The target, a bacterial nitrite reductase or one domain of it: MTMTLSGTATDTVAQPAPVWERACAVTDLEPSWGEAALVRMKQIALFLLSPSEVYAVCHRDPHTDAYVMARGIVGSRGDRPTIASPLHKEVYDLGTGECFTDPNLFLRTFQTRIVGGFIEVAV

The starting design, an 81-residue minibinder: MYFVVYFFDGKPFVQLAEDYEEDDDNLYLIDRNTGEVVATLPKKDNDFKVFKEPSEEFRKFAKKNVRLKFEGSYILYSIKR

Structure prediction before any mutation:
């Protein structure tokens, strides 16, 4: 018997397929300088940290409800890249959305990929 | 779709809203489909201007202040450096 021509049995719970949408061209971003994009009615802040390192977070700062994150300050805490809100200095992990300064706050993140010179986000 | 422009500590910011309501104390951003308030922006120490896209007034403001790029599937709308 071949050991599983179709591979591992699929999960019986359907997983939602991501909807990938273009959010901007890679050339629209400068290193560590955020841009705000409206993609499928979602306001997303995009950060290019290196030629292949892109992060997407909600533009809305959950601390203030203000949509300002694209103008936040990129930094790091250890090897974790961060984004600090420009209004109240709350600091979020760019990859996980964890807030380092308030454990009750969470910044929504989006999966990203680069396809054909464009940054796409899973929305 | 509306562009909401405000100044915080002298710095300009731009965000988008599908719809909005306001009272003396706050600007409320509204999800058009559900009618739910998705953001409450206090007017204390802030001066909001709300523009309906694609008004000529907004485009004139944005020419100087906002990086606007319209593509079929996305819009860039960040404050210029």
């Amino acid at each position: 018997m071949t050991m599983t021509l179709s591979g591992t049995a699929t999960d019986t719970v359907a997983q939602p397929a991501p909807v990938w949408e273009r959010a901007c061209a890679v050339t629209d971003l400068e290193p560590s300088w955020g841009e705000a994009a409206l993609v499928r009615m979602k306001q997303i802040a995009l950060f290019l940290l290196s030629p292949s390192e892109v992060y997407a977070v909600c533009h809305r700062d959950p601390h203030t409800d203000a949509y300002v994150m694209a103008r936040g300050i990129v930094g790091s805490r250890g090897d974790r890249p961060t984004i600090a809100s420009p209004l109240h200095k709350e600091v979020y992990d760019l990859g996980t959305g964890e807030c380092f300064t308030d454990p009750n706050l969470f910044l929504r993140t989006f999966q990203t990929r680069i396809v054909g010179g464009f940054i796409e986000v899973a929305v | 779709m509306y562009f909401v422009v405000y100044f915080f500590d002298g710095k300009p910011f731009v965000q988008l809203a599908e719809d909005y309501e306001e009272d003396d104390d706050n600007l409320y951003l509204i999800d058009r489909n559900t009618g739910e308030v998705v953001a409450t922006l206090p007017k204390k120490d802030n001066d909001f201007k709300v523009f309906k896209e694609p008004s000529e007034e907004f485009r004139k403001f944005a020419k100087k202040n906002v990086r606007l790029k319209f593509e079929g599937s996305y819009i860039l709308y960040s404050i210029k450096r």

The site centres on a target strand running through Ala36, Ala37 and Leu38, which pairs backbone to backbone with the binder's last strand. Nearby lie the target's acidic Asp28, Glu30 and Glu35, while its loops present Asp65, Tyr67, Val68 and Leu87 to other binder strands. Every structure and outcome here is computed, not measured. Each trial mutates the best design so far, called the reference, and is judged against it.

Trial 1, Arg81→Tyr, is predicted to diminish binding sharply. At the binder's C-terminus, arginine forms a salt bridge with target Glu30 and rests against target Trp33. With tyrosine, the binder can no longer be placed reliably on the target. An aromatic ring might suit tryptophan, but it cannot replace the positive charge, which may be the important loss.

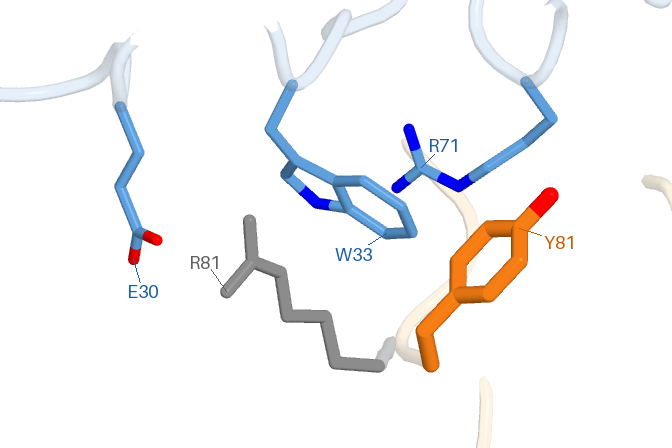
Arg81→Tyr overlaid on the reference pose, with the old side chain in gray, the new one in orange, and target Glu30, Trp33 and Arg71 in blue. Throughout, dashed lines are the polar contacts of just the one model drawn; the discussion ignores those that don't recur across predictions.

Trial 2, Leu16→Val, is predicted to be beneficial. In the binder's second strand, either residue lies against target Leu38 and Gln43 and makes a backbone hydrogen bond to the latter. Elsewhere, binder Phe13 loses touch with target Pro86, and binder Thr40 loses a hydrogen bond to target Asp65. The contacts therefore don't explain the gain, though valine's preference for strands could contribute. This variant becomes the reference.

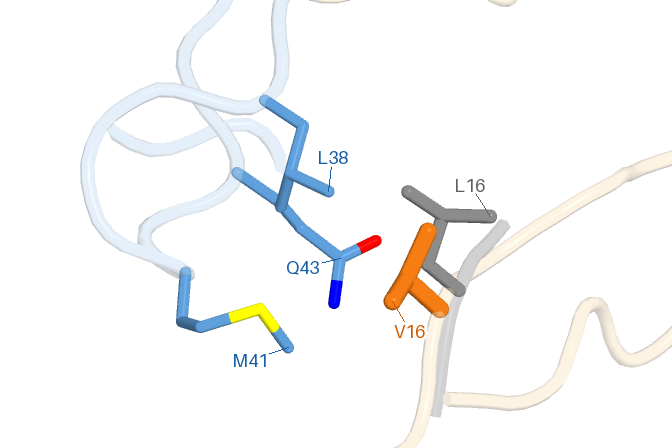
Leu16→Val beside target Leu38, Met41 and Gln43.

Trial 3 combines Tyr6→Glu + Leu76→Val + Tyr77→Asp and is expected to give a much weaker binder. Binder Tyr6 only grazes the target, but the other two sit in the pairing strand: Leu76 meets target Cys24, Asp28 and Ala37, and Tyr77 covers target Ala36 to Leu38, Gln43 and His59. The variant has no dependable docked position. Putting a small charged group in place of a well-packed ring is a plausible cause, although the three effects cannot be separated.

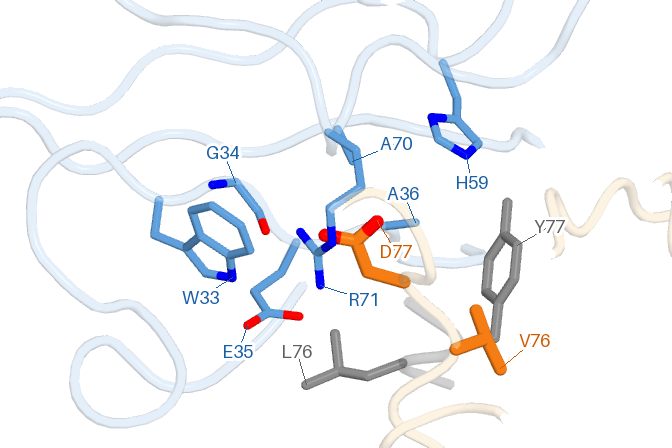
Leu76→Val and Tyr77→Asp overlaid on the reference pose, near target Glu35, Ala36 and His59.

In trial 4, Phe13→Tyr is predicted to be strongly deleterious. This second-strand ring keeps its contacts with target Val68 and Leu87 and now reaches target Arg71, which also gains a hydrogen bond to the backbone of binder Pro12. Nothing there accounts for the drop, a reminder that extra contacts need not mean a better design.

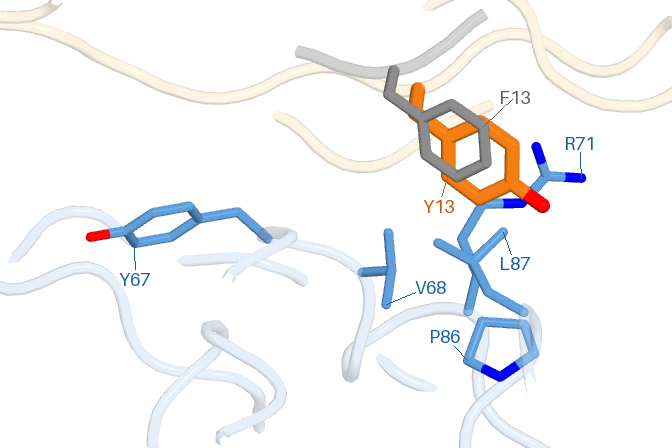
Phe13→Tyr among target Val68, Arg71, Pro86 and Leu87.

Trial 5 makes Val14→Leu, which is predicted to diminish binding. Both side chains merely brush target His59 and Tyr67, so the interface offers no clear explanation.

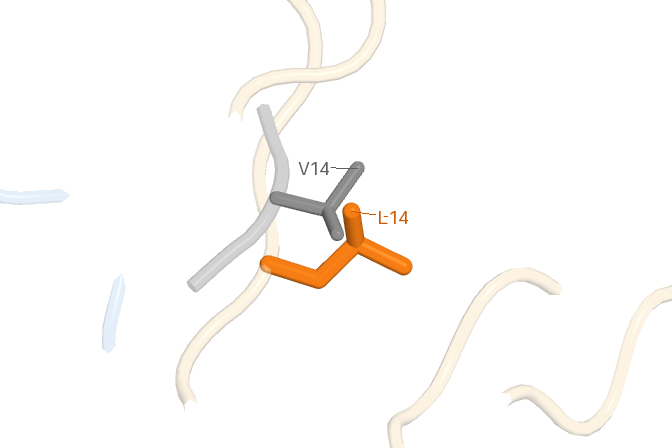
Val14→Leu in the binder, with no target residue near enough to show.

Trial 6, Phe13→Tyr + Gln15→Met + Tyr77→Phe, is predicted to boost binding greatly. Tyr13 adds target Arg71 and Pro86 to the Val68 and Leu87 that phenylalanine touched. Met15 lies on target Tyr67 as glutamine did, but offers the ring a less polar partner. Phe77 gives up a hydrogen bond to target Gln43 while preserving the packing and strand pairing.

Other contacts appear too: binder Phe8 reaches target His88, binder Leu29 meets target Tyr67, and the backbone of binder Val14 bonds to target His59. Since Tyr13 fared badly alone, its companions apparently either outweigh its cost or change how it fits. All three mutations join Val16 in the new reference.

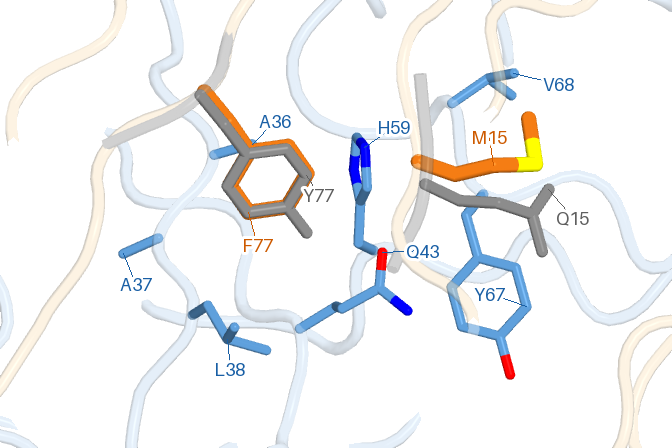
Gln15→Met and Tyr77→Phe with target Ala36, Leu38, Gln43, His59 and Tyr67.

With Tyr74→Ala, trial 7 is expected to yield a far weaker binder. In the binder's last strand, tyrosine spans target Arg22, Ala23 and Cys24, whereas alanine reaches only Ala23. New contacts form elsewhere, but others with target Asp65 and His88 disappear. This patch seems to need a side chain broad enough to cover it.

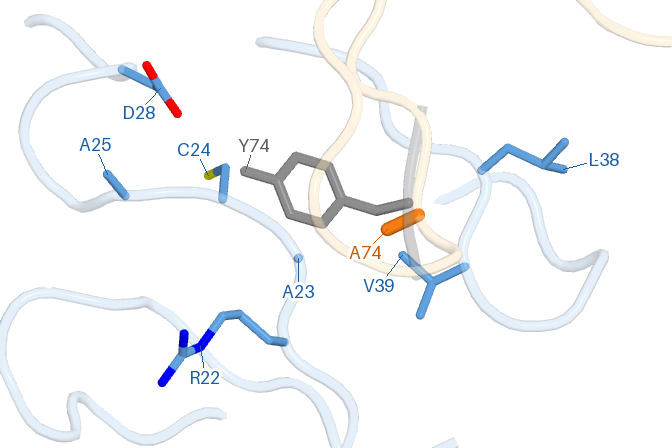
Tyr74→Ala next to target Arg22, Ala23 and Cys24.

Trial 8, Asp45→Glu, is predicted to be neutral. Neither version of this binder loop residue makes lasting contact with the target, and the charge is unchanged. The reference keeps Asp45.

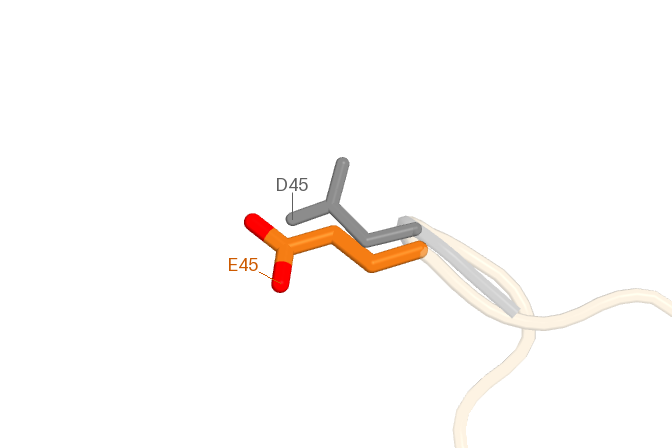
Asp45→Glu in the binder, with no target residue within drawing range.

Leu76→Pro, in trial 9, is predicted to be severely deleterious. Leucine nestles against target Cys24, Asp28 and Ala37, while the proline variant finds no convincing placement. Position 76 lies between binder Ile75 and Phe77, whose backbones bond to the target strand. Proline restricts the backbone and lacks an amide hydrogen, so it probably distorts this stretch as well as removing leucine's packing.

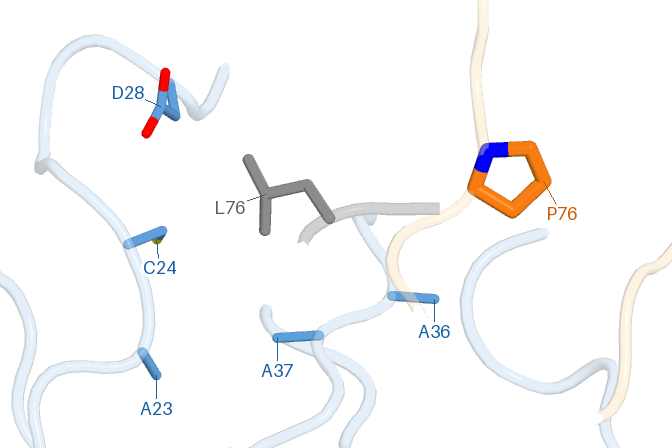
Leu76→Pro overlaid on the reference pose, beside target Cys24, Asp28 and Ala37.

Trial 10 brings Tyr6→Met + Val38→Leu + Ala39→Ser, and predicted binding is essentially unchanged. Met6 touches target Ala66 and Leu87, where tyrosine had no steady partner, and binder position 38 stays at the fringe. Ser39 trades alanine's packing against target Asp65 for a hydrogen bond to its backbone and contact with target Tyr67. These gains may be offset as binder Phe8 leaves target His88 and binder Leu41 leaves target Asp65. The mutations are not kept.

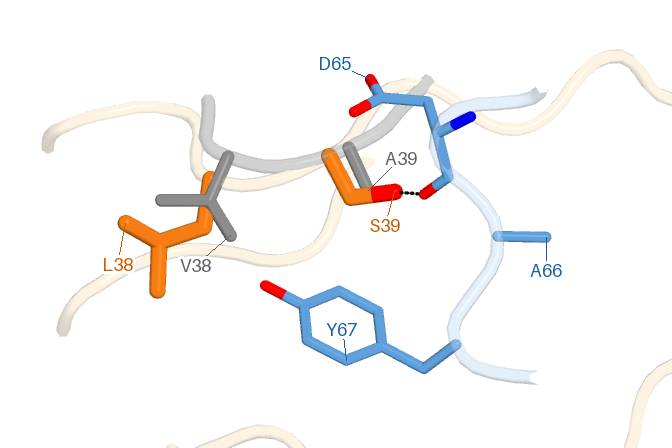
Val38→Leu and Ala39→Ser alongside target Asp65, Ala66 and Tyr67.

In trial 11, Met15→Arg is predicted to diminish binding substantially. Arginine still lies on target Tyr67, and some contacts form elsewhere, but binder Tyr13 loses target Pro86 and Leu87, and binder Phe8 loses target His88. A long, charged side chain here may shift the neighbouring rings away from that target loop.

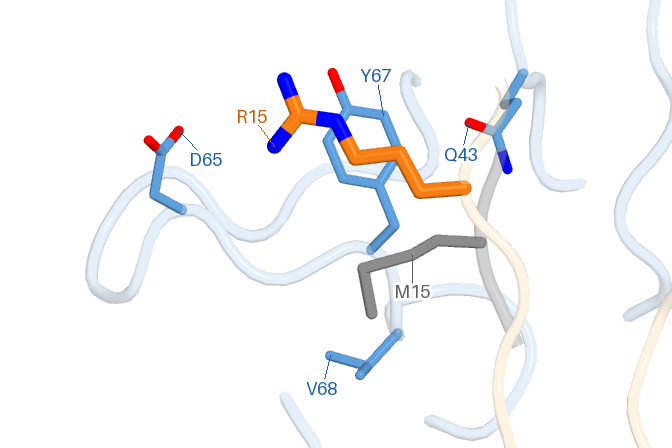
Met15→Arg with target Gln43, Asp65, Tyr67 and Val68.

Trial 12, Phe77→Tyr, is expected to produce a weaker binder. Restoring the hydroxyl restores the hydrogen bond to target Gln43, with the same packing partners. However, binder Ser78 loses its bond to the backbone of target Ala36, and binder Phe8 parts from target His88. Accommodating the polar group may cost more than its bond returns.

This reversal isolates Phe77 as a contributor to trial 6. The variant also differs from that of trial 4 only by Met15, and its milder setback against a better reference suggests that methionine helps too.

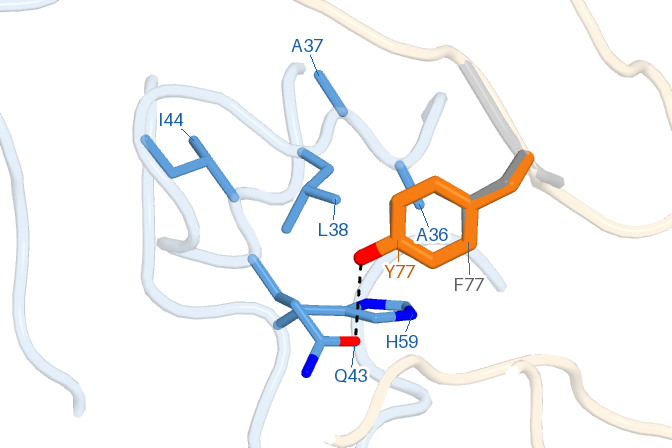
Phe77→Tyr among target Ala36, Leu38, Gln43 and His59.

Trial 13, Glu18→Asp + Arg67→Gln + Arg81→Met, is predicted to be highly deleterious. In the reference, Glu18 touches target Met41, Arg67 forms salt bridges with target Asp28 and Glu35, and Arg81 pairs with target Glu30. No trustworthy complex emerges for the variant. Losing both positive charges opposite an acidic surface is a likely reason, though no single mutation can be blamed.

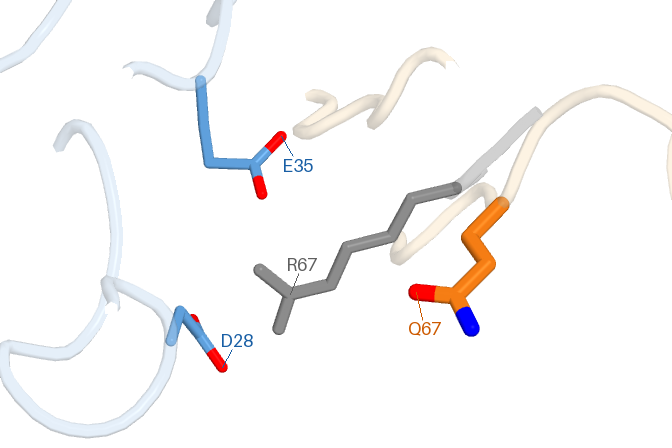
Arg67→Gln facing target Asp28 and Glu35.

The set in trial 14, Tyr6→Met + Ala39→Ser + Ile79→Met, is predicted to diminish binding. Met6 gains contact with target Leu87, and Ser39 behaves as in trial 10. The backbone of binder Ile79 bonds to target Arg71, which Met79 only skims. Because the first two mutations appeared in a neutral combination, suspicion falls on Met79, although that earlier set also included Val38→Leu.

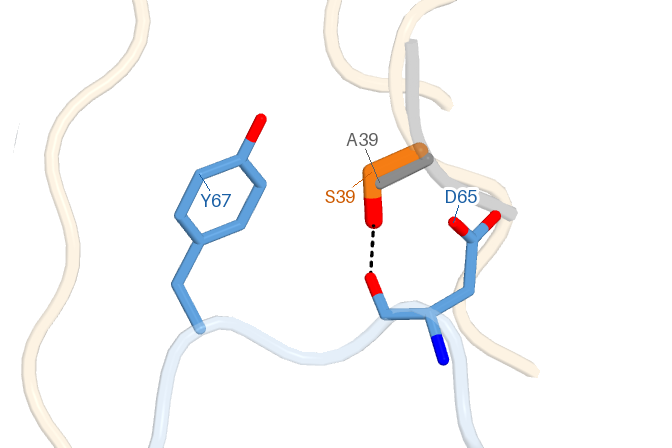
Ala39→Ser near target Asp65 and Tyr67.

A much weaker binder is expected from Leu41→Val in trial 15. From the binder's fifth strand, leucine presses against target Asp65 and Ala66. Valine hardly reaches Asp65, and binder Ala39 and Thr40 lose their hold on it as well. The swap that helped at position 16 thus hurts here, probably because this position needs leucine's length.

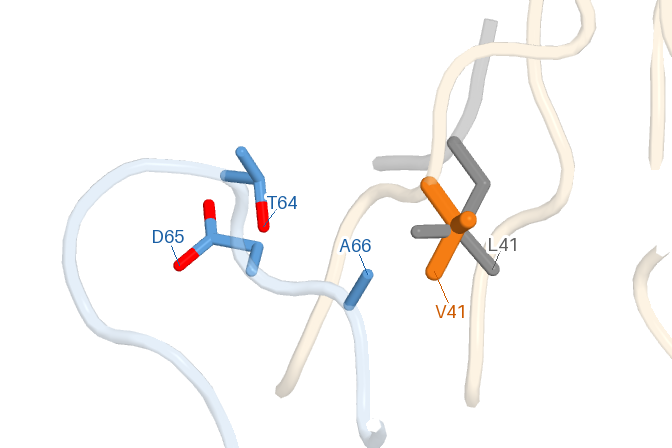
Leu41→Val beside target Thr64, Asp65 and Ala66.

Trial 16 makes Tyr13→Phe + Leu41→Gly + Ile79→Leu, together predicted to be very deleterious. The original residues engage target Val68, Pro86 and Leu87 (Tyr13), Asp65 and Ala66 (Leu41), and Arg71 (Tyr13 and Ile79). The variant's placement is too uncertain to read new contacts. Removing the side chain at position 41 fits the lesson of trial 15, but the other mutations may share responsibility.

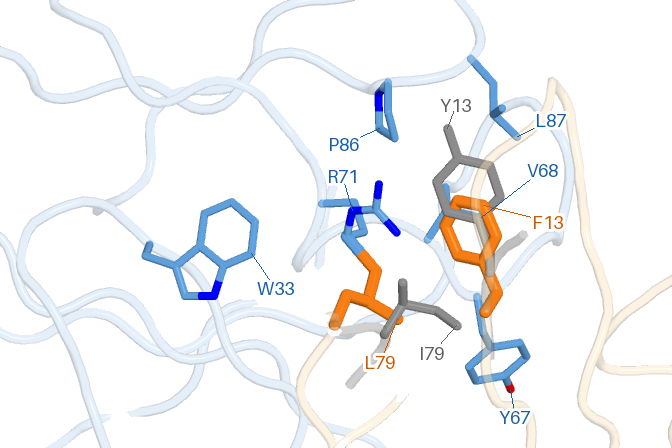
Tyr13→Phe and Ile79→Leu with target Trp33, Val68, Arg71, Pro86 and Leu87.

In trial 17, Leu76→Lys is predicted to diminish binding steeply. Lysine stays against target Asp28 and gains a salt bridge with target Glu35, but abandons target Cys24 and Ala37. Binder Thr40 and Leu41 also lose contact with target Asp65. Even with acids nearby, a charge pair appears to be a poor exchange for leucine's nonpolar fit.

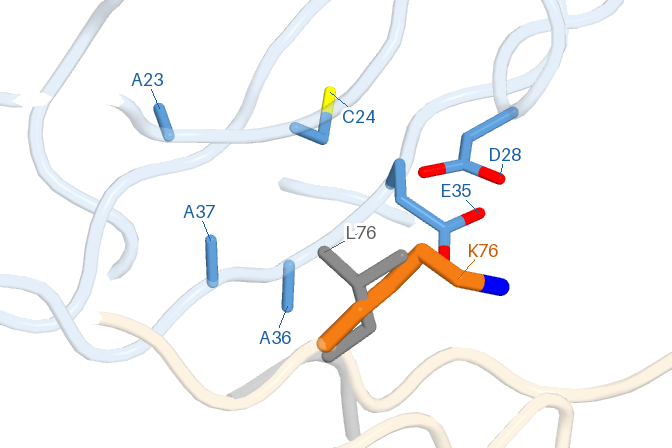
Leu76→Lys among target Cys24, Asp28, Glu35 and Ala37.

Trial 18, Phe8→His + Val14→Leu + Ala39→Ser, is predicted to be neutral. His8 retains target Leu87 but not His88, and Leu14 keeps the backbone bond to target His59. Ser39 adds a bond to the backbone of target Asp65 and contact with target Tyr67. Gains and losses around that target loop may roughly cancel, and the reference stands.

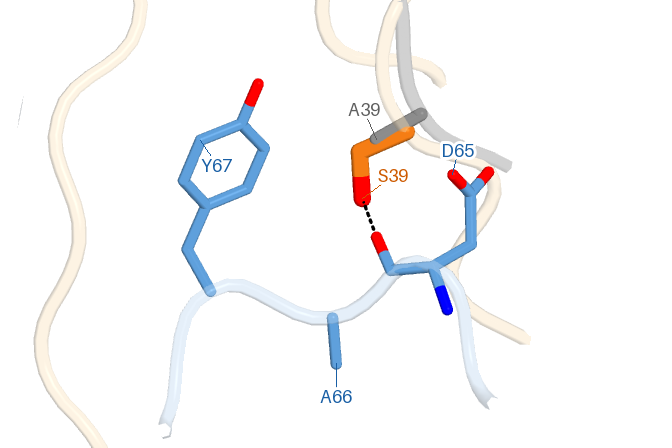
Ala39→Ser next to target Asp65, Ala66 and Tyr67.

The best design overall is that of trial 6, carrying Phe13→Tyr + Gln15→Met + Leu16→Val + Tyr77→Phe. It has a confidently modelled interface and is expected to be a much stronger binder than the starting design.

Its sequence: MYFVVYFFDGKPYVMVAEDYEEDDDNLYLIDRNTGEVVATLPKKDNDFKVFKEPSEEFRKFAKKNVRLKFEGSYILFSIKR

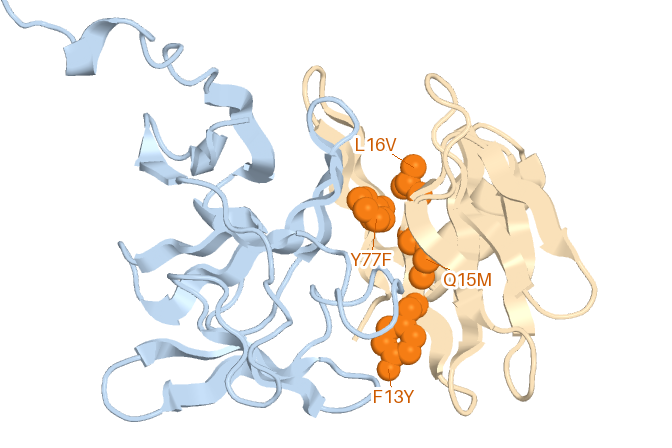
The final complex, with the target in pale blue, the binder in pale orange, and the side chains changed from the start as orange spheres.

For this target, the predictions favor an undistorted binder strand paired with target Ala36 to Leu38 and bearing large, mostly nonpolar side chains. That means a broad ring at binder position 74, leucine at 76, and phenylalanine over tyrosine at 77, with Ile79 best left in place. They also favor keeping binder Arg67 and Arg81 opposite the target's acids, although Arg67 was changed only in combination.

Against the target's loops, the preferred binder has methionine at 15, an aromatic ring at 13 and leucine's reach at 41, while compact valine at 16 suits target Leu38 and Gln43. Tyrosine at 13 is supported only in the company of Met15 and Phe77. Binder positions 6, 8, 38 and 39 tolerate some combined changes, and 45 accepts a conservative one. The predictions argue against proline in the pairing strand, positive charge at 15 or 76, shorter side chains at 41 or 74, and giving up a good nonpolar fit to gain a hydrogen bond or salt bridge.